# Shaping a nanobody against a Rhodobacterales lipocalin

How does a binder grip a surface where oily and charged side chains sit side by side? That is the problem posed by this site on a lipocalin family protein from Rhodobacterales. Burying its nonpolar parts can pay, but any charge taken out of water needs a partner.

The target, possibly one domain of a larger protein: MGATTRFDAERFAGQWQVVARMGAPEDESARLGEAFVFGKPGAGWTVTQTRVSCNGDECSQYQADRPVRQVAPGRIDVDGAMWWVLWVDDGFRTAAIGTPDGSFGWIMDRKGPQGIGADRLAAAKEIMDWAGYDLTRLQTVQGLLESVQ

The starting nanobody: QVQLQESGGGLVQAGGSLRLSCAASGSPISEYNVGWYRQAPGKEREFVAGINSNGKTKYADSVKGRFTISRDNAKNTVYLQMNSLKPEDTAVYYCAVTQDLAVLIKGGPPSDWDYWGQGTQVTVSS

This is the structural model for those sequences.
């Protein structure tokens, strides 16, 4: 069983920055910053996804509001895609997310890639490894560079 | 709901071996992460070994290389093979289960585990 039984949608609200993800491009000139801002749970529950991708000096920005529904504890449907919250720490600061088939996942933290710290990152990676996700595909990403004004 | 019953304890000479069993009823053991704890007289219950639903294992440093945890989902049972036993291994051994993987990985306090067995006594004589 992959998803946490301790998920709390109210406490999950707010901003999370991606610090590492599976399936990052092999192109070394490409950089990624990504954040998810979860709204309040209930009717009309959404998450706002913001992504900044740079290839060399050329950057593009993407932002979308996506509907969210809780299917079971730690299992949320985000715009038709199933996300399993594999783990969230007791303080609801760091989380590990994966798809049910194990093909994709990421680690996110409220303080972003520069603020997460080695111990928290290692703990999240251990959860993903134990849950069967291939960590050789997990790559660190830059935080969101405040390019969204 | 699941019930757990440990067995296989007893008296053994130092250097000997025992195999403990944790038999589950009421629910499939395959749905749980399983941990073994032990409690010596006058001491707190301490983590010994754990195995998740995928078969990945973790051991306390004091038992690494001597103890092996395994699961047989067809028999609805988890085992603890204890080799090279020492008098310091004397304790009541308990199995416990949780569906939350992080509880197993952190070796969390006994209160974090969902269900416990009644325990089996292991006594290692010198």
């Amino acid at each position: 069983m992959g998803a946490t039984t301790r998920f709390d949608a109210e406490r999950f609200a707010g901003q999370w920055q991606v610090v590492a993800r599976m399936g990052a491009p092999e192109d070394e000139s490409a950089r990624l910053g990504e954040a998810f801002v979860f709204g309040k749970p209930g009717a009309g529950w959404t998450v706002t996804q913001t992504r900044v991708s740079c290839n060399g000096d050329e950057c593009s920005q993407y932002q979308a509001d996506r509907p969210v529904r809780q299917v079971a504890p730690g299992r949320i449907d985000v715009d038709g895609a199933m996300w399993w919250v594999l783990w969230v720490d007791d303080g609801f600061r760091t989380a590990a997310i994966g798809t049910p088939d194990g093909s994709f996942g990421w680690i996110m933290d409220r303080k972003g890639p520069q603020g997460i710290g080695a111990d928290r990152l290692a703990a999240a990676k251990e959860i993903m490894d134990w849950a069967g996700y291939d960590l050789t595909r997990l790559q660190t990403v830059q935080g969101l560079l405040e390019s969204v004004q | 709901q699941v019930q757990l019953q440990e067995s296989g304890g007893g008296l053994v000479q130092a250097g000997g071996s025992l195999r403990l069993s944790c038999a589950a009823s009421g629910s499939p053991i395959s749905e749980y992460n399983v941990g073994w704890y032990r409690q010596a007289p006058g001491k707190e219950r301490e983590f010994v070994a754990g195995i998740n639903s995928n078969g990945k294992t973790k051991y306390a440093d004091s038992v690494k290389g001597r103890f092996t945890i395994s699961r047989d989902n067809a028999k609805n049972t988890v085992y603890l093979q204890m080799n090279s036993l020492k008098p310091e291994d004397t304790a009541v051994y308990y199995c416990a289960v949780t569906q939350d993987l992080a509880v197993l990985i952190k070796g969390g306090p006994p209160s974090d585990w969902d269900y416990w067995g009644q325990g089996t006594q292991v006594t290692v004589s010198s």

Structures and the effects of substitutions are all inferred by computation, and nothing is measured. Numbering runs sequentially along each chain, without an antibody scheme.

At the start, the binder's CDR2 and CDR3 loops surround target Trp130, on a helix that also carries Glu126, Ile127 and Asp129. CDR3 also reaches Arg6, in the target's N-terminal loop. Every substitution is in the binder, and each mutant is built on and compared with the current lead, initially this design.

## 1. Position 105

We begin with isoleucine 105 to valine, in CDR3. The isoleucine rests against target Glu126, Ile127 and Trp130.

This is predicted to improve binding, and the mutant becomes the current lead. Valine keeps all three contacts, and binder Asp100 gains a hydrogen bond to target Thr5. Being one carbon smaller, valine may let the loop settle more comfortably against the helix.

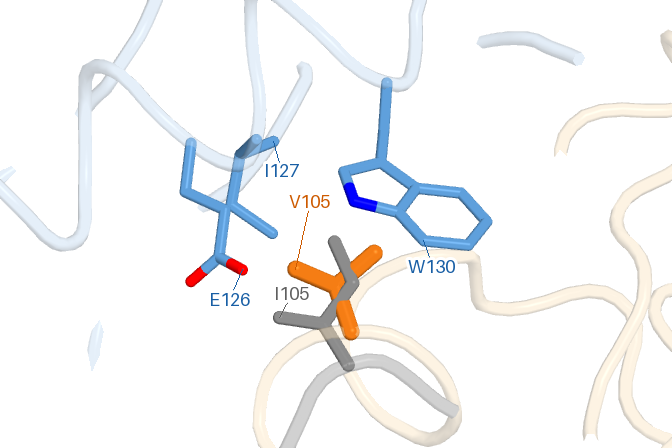
Isoleucine 105 to valine beside Glu126, Ile127 and Trp130, with the old side chain gray, the new one orange and target residues blue. Throughout, dashed lines are the polar contacts of just the one model drawn; a bond that most other predictions lack is treated as absent in the text.

## 2. Positions 54, 102 and 103

Next come asparagine 54 to threonine, alanine 102 to glutamine and valine 103 to asparagine. The alanine touches target Trp87, while the asparagine grazes Trp130 and Ala131, and the valine Arg6.

The set is expected to hurt badly, and no reliable complex emerges. Putting a polar amide against a largely nonpolar patch at 102 is one possible cause.

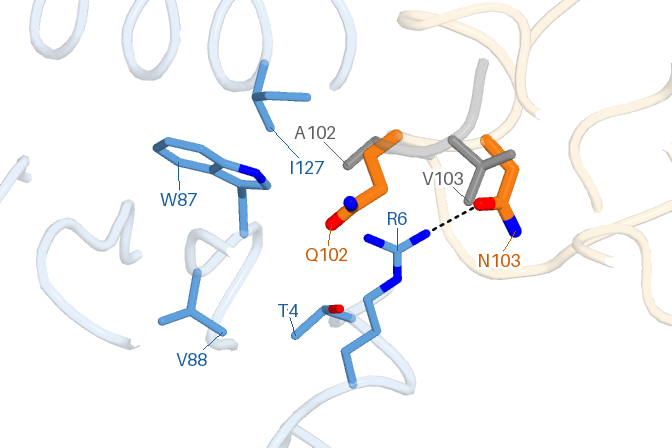
Alanine 102 to glutamine and valine 103 to asparagine, near target Arg6, Trp87 and Ile127.

## 3. Positions 52, 53 and 100

Here we take asparagine 52 to aspartate, serine 53 to leucine and aspartate 100 to glutamate. The first two hydrogen-bond to the target backbone at Trp130 and Met1, respectively. Asp100 bonds to target Thr4 and Thr5 and forms a salt bridge with Arg6.

The mutant underperforms in silico. Glu100 keeps the threonine bonds but loses the salt bridge, and Leu53 merely leans on Met1. Binder Lys58 gains a bridge to target Glu126, while Lys56 loses one to Asp129. The lost charge pairs may outweigh the gain.

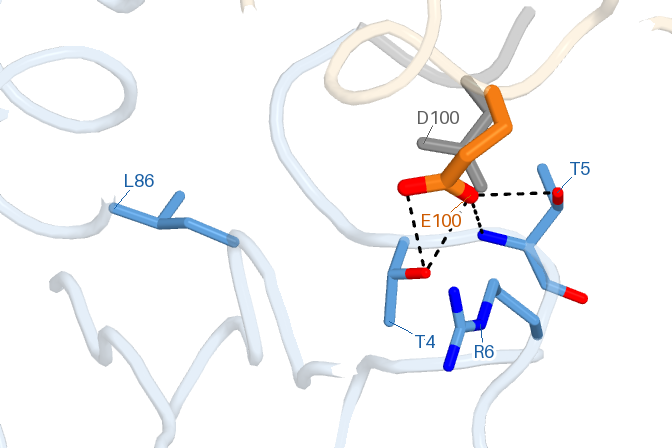
Aspartate 100 to glutamate, with target Thr4, Thr5 and Arg6.

## 4. Positions 57, 58, 104 and 112

This mutant combines threonine 57, lysine 58 and aspartate 112, each to tryptophan, with leucine 104 to tyrosine. Lys58 and Leu104 lie against target Trp130, Thr57 brushes it, and Asp112 makes a backbone hydrogen bond with target Arg6.

Binding is predicted to be severely impaired, and the binder's placement becomes uncertain. Four large aromatic groups may be more than the interface can hold.

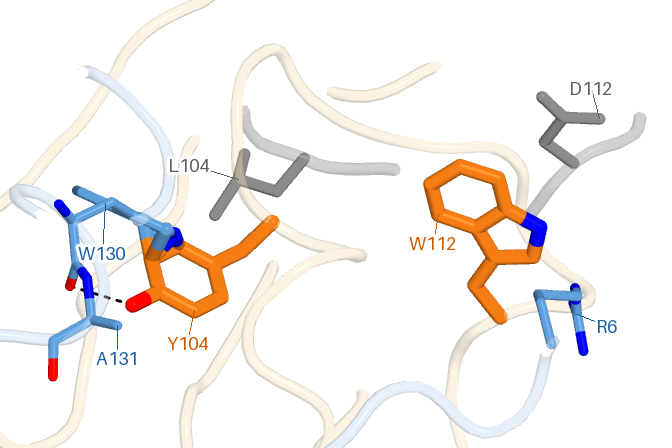
Leucine 104 to tyrosine and aspartate 112 to tryptophan, with target Arg6, Trp130 and Ala131.

## 5. Positions 53, 54, 105 and 106

Now consider serine 53 to leucine, asparagine 54 to glycine, valine 105 to arginine and lysine 106 to glutamate. The CDR2 pair sits by target Met1 and Trp130, Val105 lies on the helix, and Lys106 touches target Ala123 and Ile127.

These are predicted to be very harmful, leaving no dependable structure. A bulky charge in valine's snug place could be responsible, as could the charge reversal next door.

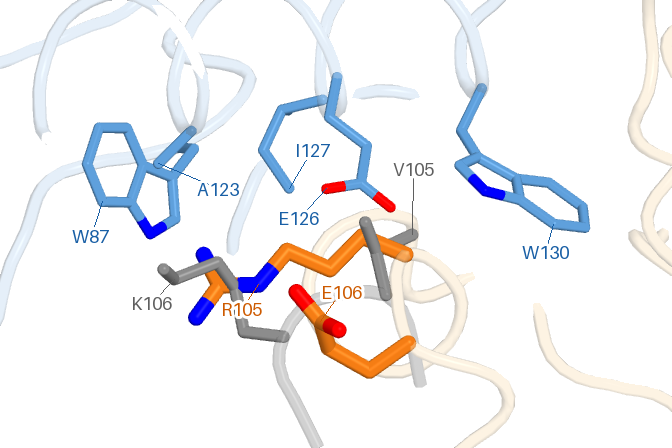
Valine 105 to arginine and lysine 106 to glutamate, facing target Ala123, Glu126, Ile127 and Trp130.

## 6. Positions 53, 57, 101 and 104

The substitutions are serine 53 to histidine, threonine 57 to glutamine, leucine 101 to tyrosine and leucine 104 to phenylalanine. Ser53 bonds to target Met1, and Thr57 skims Trp130. Both leucines press against that tryptophan, with Leu101 also reaching Ala131.

In silico, this mutant underperforms by a wide margin and finds no convincing fit. Perhaps rigid rings cannot nestle around Trp130 as the leucines do.

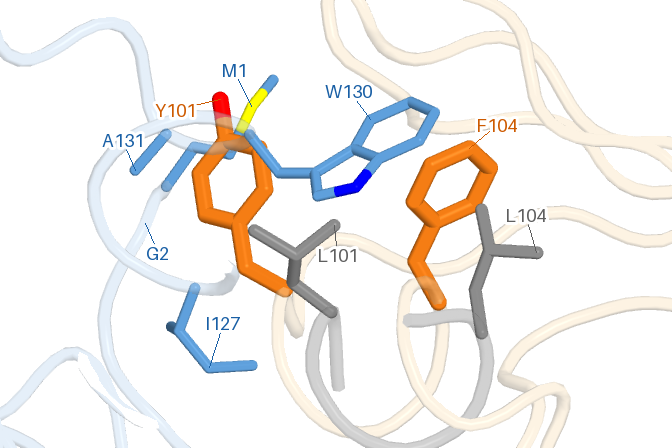
Leucine 101 to tyrosine and leucine 104 to phenylalanine, around target Trp130 and Ala131.

## 7. Positions 52, 56, 99 and 105

We turn to asparagine 52 to serine, lysine 56 to arginine, glutamine 99 to glutamate and valine 105 to isoleucine. Asn52 bonds to the backbone of target Trp130, Lys56 pairs with Asp129, Gln99 grazes Thr5, and Val105 meets the helix.

The combination is expected to hurt. Ser52 loses the backbone bond, although Arg56 keeps the salt bridge and adds a hydrogen bond. Binder Lys106 now lies near target Arg6, a like charge. That repulsion may contribute, along with undoing the first substitution.

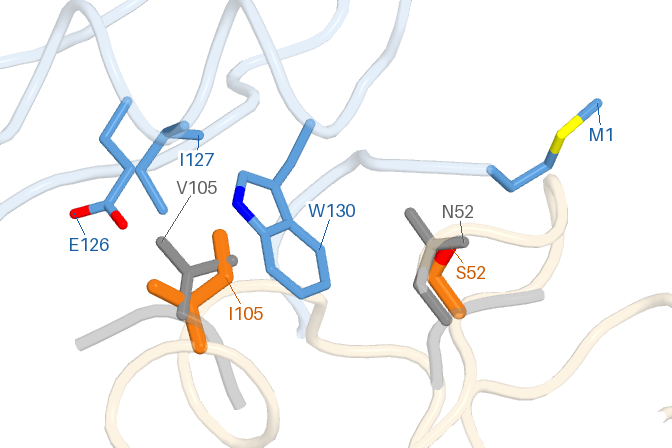
Valine 105 to isoleucine and asparagine 52 to serine, near target Glu126, Ile127 and Trp130.

## 8. Positions 56, 102 and 106

Take lysine 56 to proline, alanine 102 to histidine and lysine 106 to tyrosine. The old residues contact, in turn, target Asp129 and Trp130, Trp87, and Ala123 and Ile127.

A large loss of binding is predicted, with no trustworthy arrangement of the chains. Two positive charges disappear, including the partner of Asp129, which may be the explanation.

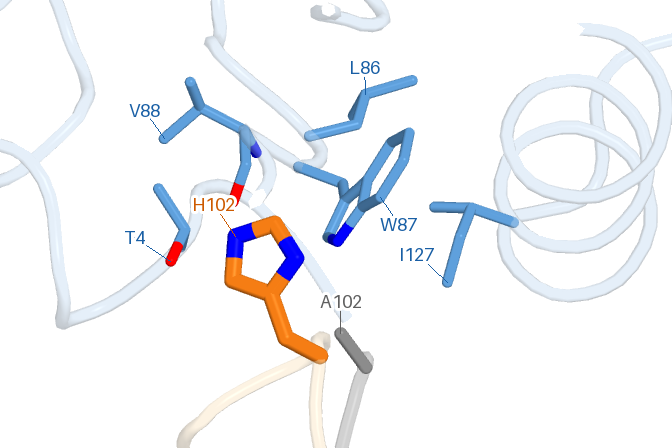
Alanine 102 to histidine, laid onto the current lead's pose near target Leu86, Trp87 and Ile127.

## 9. Positions 52, 56 and 57

This mutant carries asparagine 52 to serine, lysine 56 to arginine and threonine 57 to proline. All three originals touch target Trp130, the threonine only lightly, and the lysine also bridges to Asp129.

It outperforms the current lead in silico, and all three substitutions carry forward. Ser52 and Arg56 both lie against Trp130 and the bridge survives, though binder Leu104 eases away from the ring. The contacts do not explain the gain, but proline may stiffen CDR2 in a useful shape. Mutant 7 shares the first two substitutions, so the surrounding sequence seems to matter.

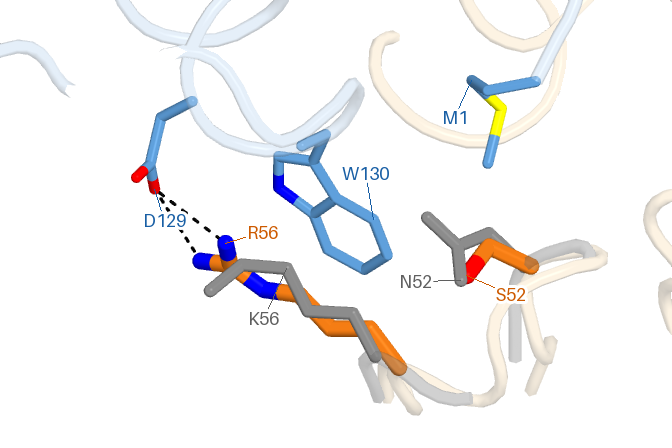
Lysine 56 to arginine and asparagine 52 to serine, beside target Asp129 and Trp130.

## 10. Positions 99, 102, 106 and 107

In CDR3 we have glutamine 99 to leucine, alanine 102 to tryptophan, lysine 106 to arginine and glycine 107 to alanine. Gln99 brushes target Ala3 and Thr5, Ala102 touches Trp87, Lys106 now only grazes Trp87, and Gly107 has no consistent partner.

The set is predicted to be helpful and gives us a new current lead. Trp102 hydrogen-bonds to target Thr4 and spreads across Arg6, Trp87 and Ile127, while Leu99 settles against Thr5. Binder Lys58 pairs with target Glu126, and Asp100 and Asp114 replace Asp112 in bridging to Arg6. Tryptophan plausibly fills space that alanine leaves empty, though the four substitutions share the credit.

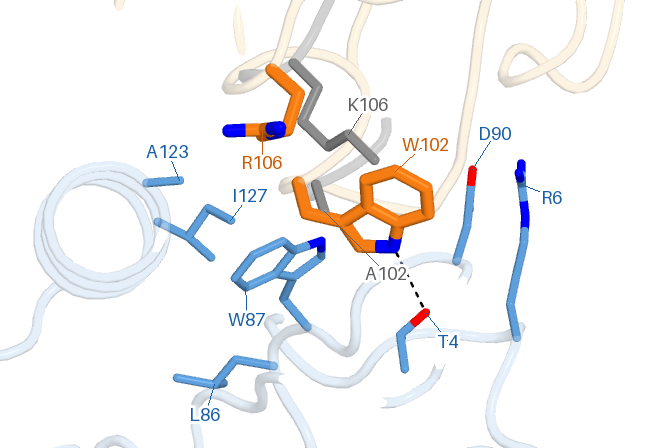
Alanine 102 to tryptophan and lysine 106 to arginine, among target Thr4, Arg6, Trp87, Ala123 and Ile127.

## 11. Position 56

Here is arginine 56 to serine, alone. The arginine bridges to target Asp129 and lies along Trp130.

This is expected to hurt greatly, and the complex is no longer well defined. Serine has neither the charge nor the reach, which suggests that this position needs a long, positive side chain.

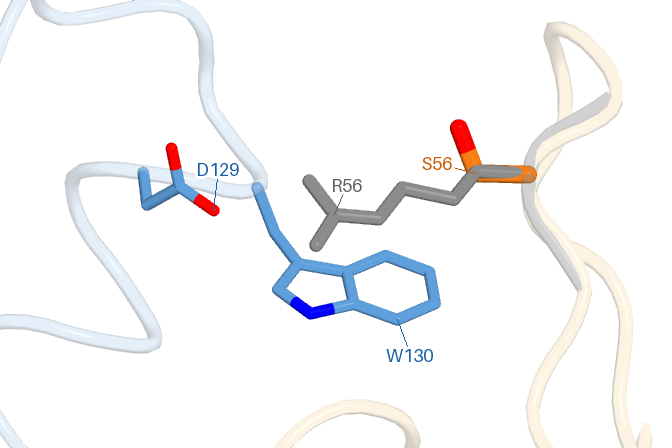
Arginine 56 to serine, laid onto the current lead's pose by target Asp129 and Trp130.

## 12. Positions 57, 58, 102 and 105

Next are proline 57 to threonine, lysine 58 to arginine, tryptophan 102 to alanine and valine 105 to isoleucine. Pro57 skims target Trp130, Lys58 pairs with Glu126, Trp102 spans Thr4, Arg6, Trp87 and Ile127, and Val105 rests on the helix.

Together they are predicted to impair binding sharply. Arg58 makes no salt bridge, Ala102 only brushes Trp87 and Ile127, and binder Asp100 loses its bonds to target Thr5. Removing the large ring probably loosens the hold on the target's N-terminal loop.

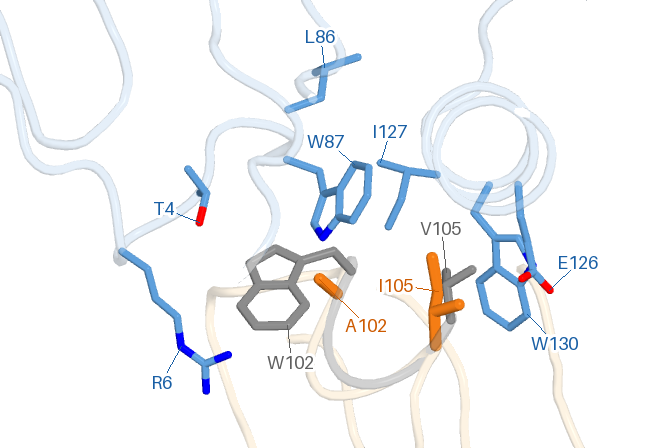
Valine 105 to isoleucine and tryptophan 102 to alanine, with target Arg6, Trp87, Ile127 and Trp130.

## 13. Positions 56, 57, 102 and 105

Now arginine 56 to lysine joins proline 57 to threonine, tryptophan 102 to alanine and valine 105 to isoleucine. Arg56 partners target Asp129, and the others start with the contacts just described.

The mutant heavily underperforms in silico. The bridges to target Asp129 and Glu126 both vanish, and Ala102 again makes little contact. Since lysine reaches Asp129 in the starting design, that bridge seems to depend on its surroundings as well as on charge.

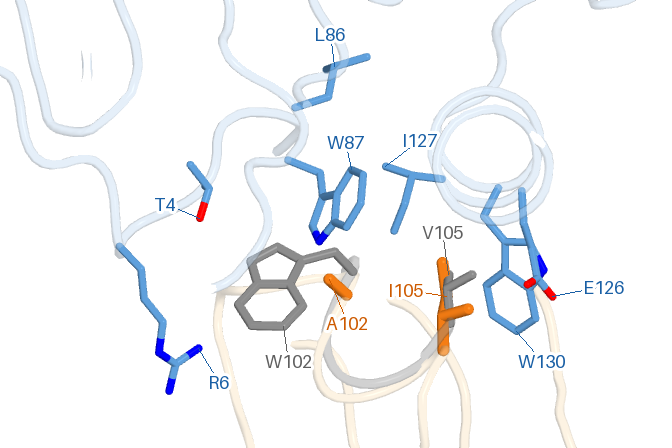
Valine 105 to isoleucine and tryptophan 102 to alanine, near target Thr4, Trp87, Glu126 and Ile127.

## 14. Positions 52, 56, 57 and 112

Consider serine 52 to aspartate, arginine 56 to glutamate, proline 57 to alanine and aspartate 112 to asparagine. The first three border target Trp130, Arg56 also pairs with Asp129, and Asp112 has a backbone bond with Arg6.

The predicted harm is large, and no credible binding geometry remains. Two new carboxylates on the side facing Asp129 probably turn attraction into repulsion.

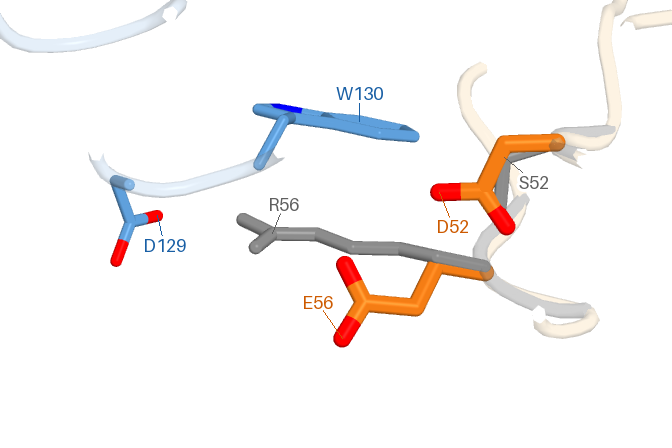
Arginine 56 to glutamate and serine 52 to aspartate, laid onto the current lead's pose by target Asp129 and Trp130.

## 15. Position 106

This time the only substitution is arginine 106 to serine. The arginine makes glancing contact with target Trp87, Ala123 and Ile127.

It is predicted to be very harmful. Serine has no stable target contact, and binder Lys58 loses its bridge to target Glu126. The light contacts lost at 106 hardly explain so large an effect, so arginine's charge or its support of the loop may matter.

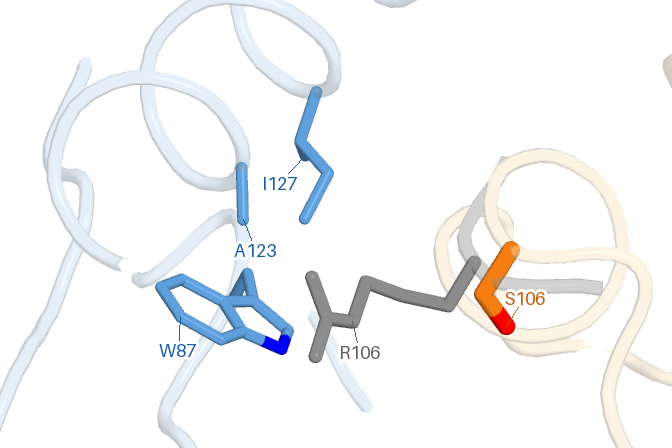
Arginine 106 to serine, with target Trp87, Ala123 and Ile127.

## 16. Positions 58, 102, 104 and 106

Here we combine lysine 58 to tryptophan, tryptophan 102 to tyrosine, leucine 104 to phenylalanine and arginine 106 to isoleucine. Lys58 pairs with target Glu126, Trp102 covers the patch around Trp87, Leu104 grazes Trp130, and Arg106 brushes Trp87, Ala123 and Ile127.

We expect this to hurt considerably, and the binder has no clear docking position. Losing Arg106 might suffice, judging by mutant 15, but the partner of Glu126 goes too.

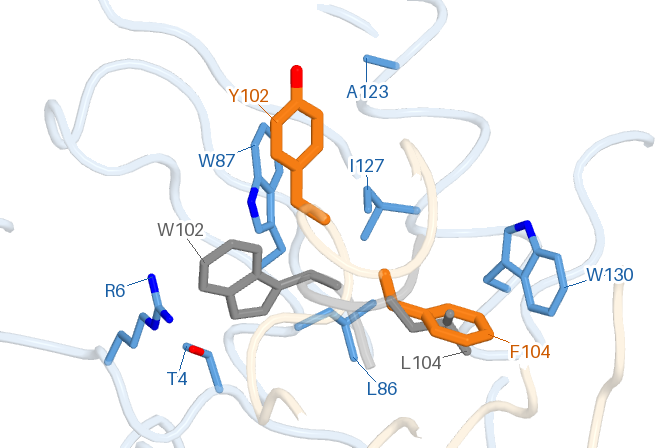
Tryptophan 102 to tyrosine and leucine 104 to phenylalanine, near target Arg6, Trp87, Ile127 and Trp130.

## 17. Positions 54, 57, 98 and 105

The substitutions are asparagine 54 to glutamate, proline 57 to threonine, threonine 98 to valine and valine 105 to isoleucine. Asn54 skims target Met1 and Pro57 skims Trp130, while Thr98 has no lasting contact and Val105 sits on the helix.

Predicted binding is strongly impaired. Glu54 gains a bond to the backbone of target Met1, but the bridge to Glu126 is lost and binder Asp100 loosens from Thr4 and Thr5. As in mutants 12 and 13, Pro57 and Val105 go together, hinting that they help position the loops.

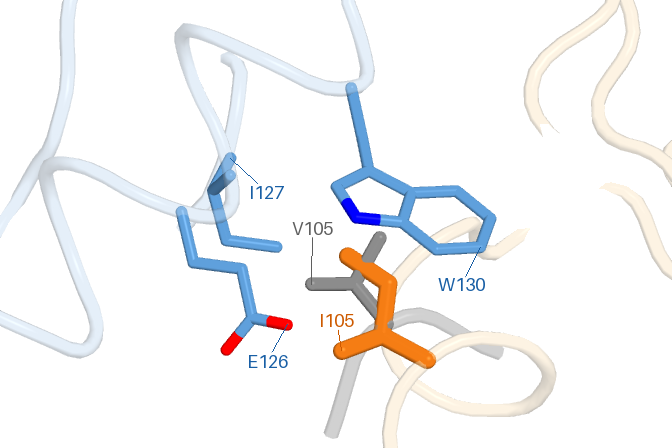
Valine 105 to isoleucine, against target Glu126, Ile127 and Trp130.

## What this target wants

The best design overall is mutant 10, which far outperforms the start in silico and has a confidently predicted interface.

Its sequence: QVQLQESGGGLVQAGGSLRLSCAASGSPISEYNVGWYRQAPGKEREFVAGISSNGRPKYADSVKGRFTISRDNAKNTVYLQMNSLKPEDTAVYYCAVTLDLWVLVRAGPPSDWDYWGQGTQVTVSS

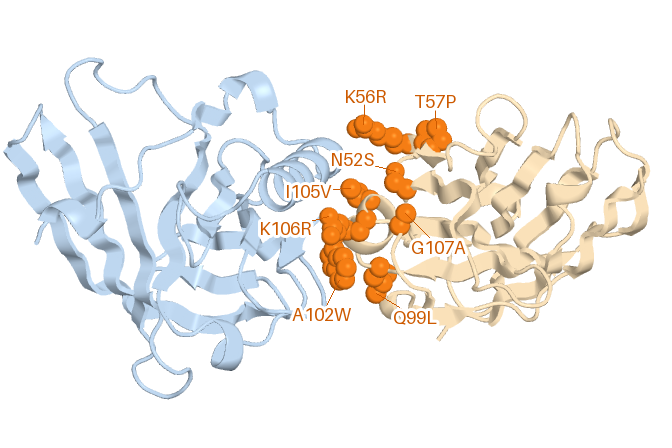
The whole final complex, with the target pale blue, the binder pale orange and side chains that differ from the start as orange spheres.

The predictions favor surrounding target Trp130 with binder Ser52, Leu101, Val105 and the carbon chains of Arg56 and Lys58. Those last two also supply positive charge for target Asp129 and Glu126. Across the site, binder Asp100 and Asp114 answer target Arg6, and Asp100 also bonds to Thr5. Between these regions, a large tryptophan at binder position 102 covers target Trp87 and Ile127.

Single substitutions give the firmest guidance: valine over isoleucine at 105, and arginine over serine at both 56 and 106. Support for Trp102, Pro57 and Leu99 comes only from combinations.

The same predictions argue against acids facing Asp129, extra aromatic bulk around Trp130, and shortening the binder's basic side chains to small neutral ones, even where they seem to touch very little.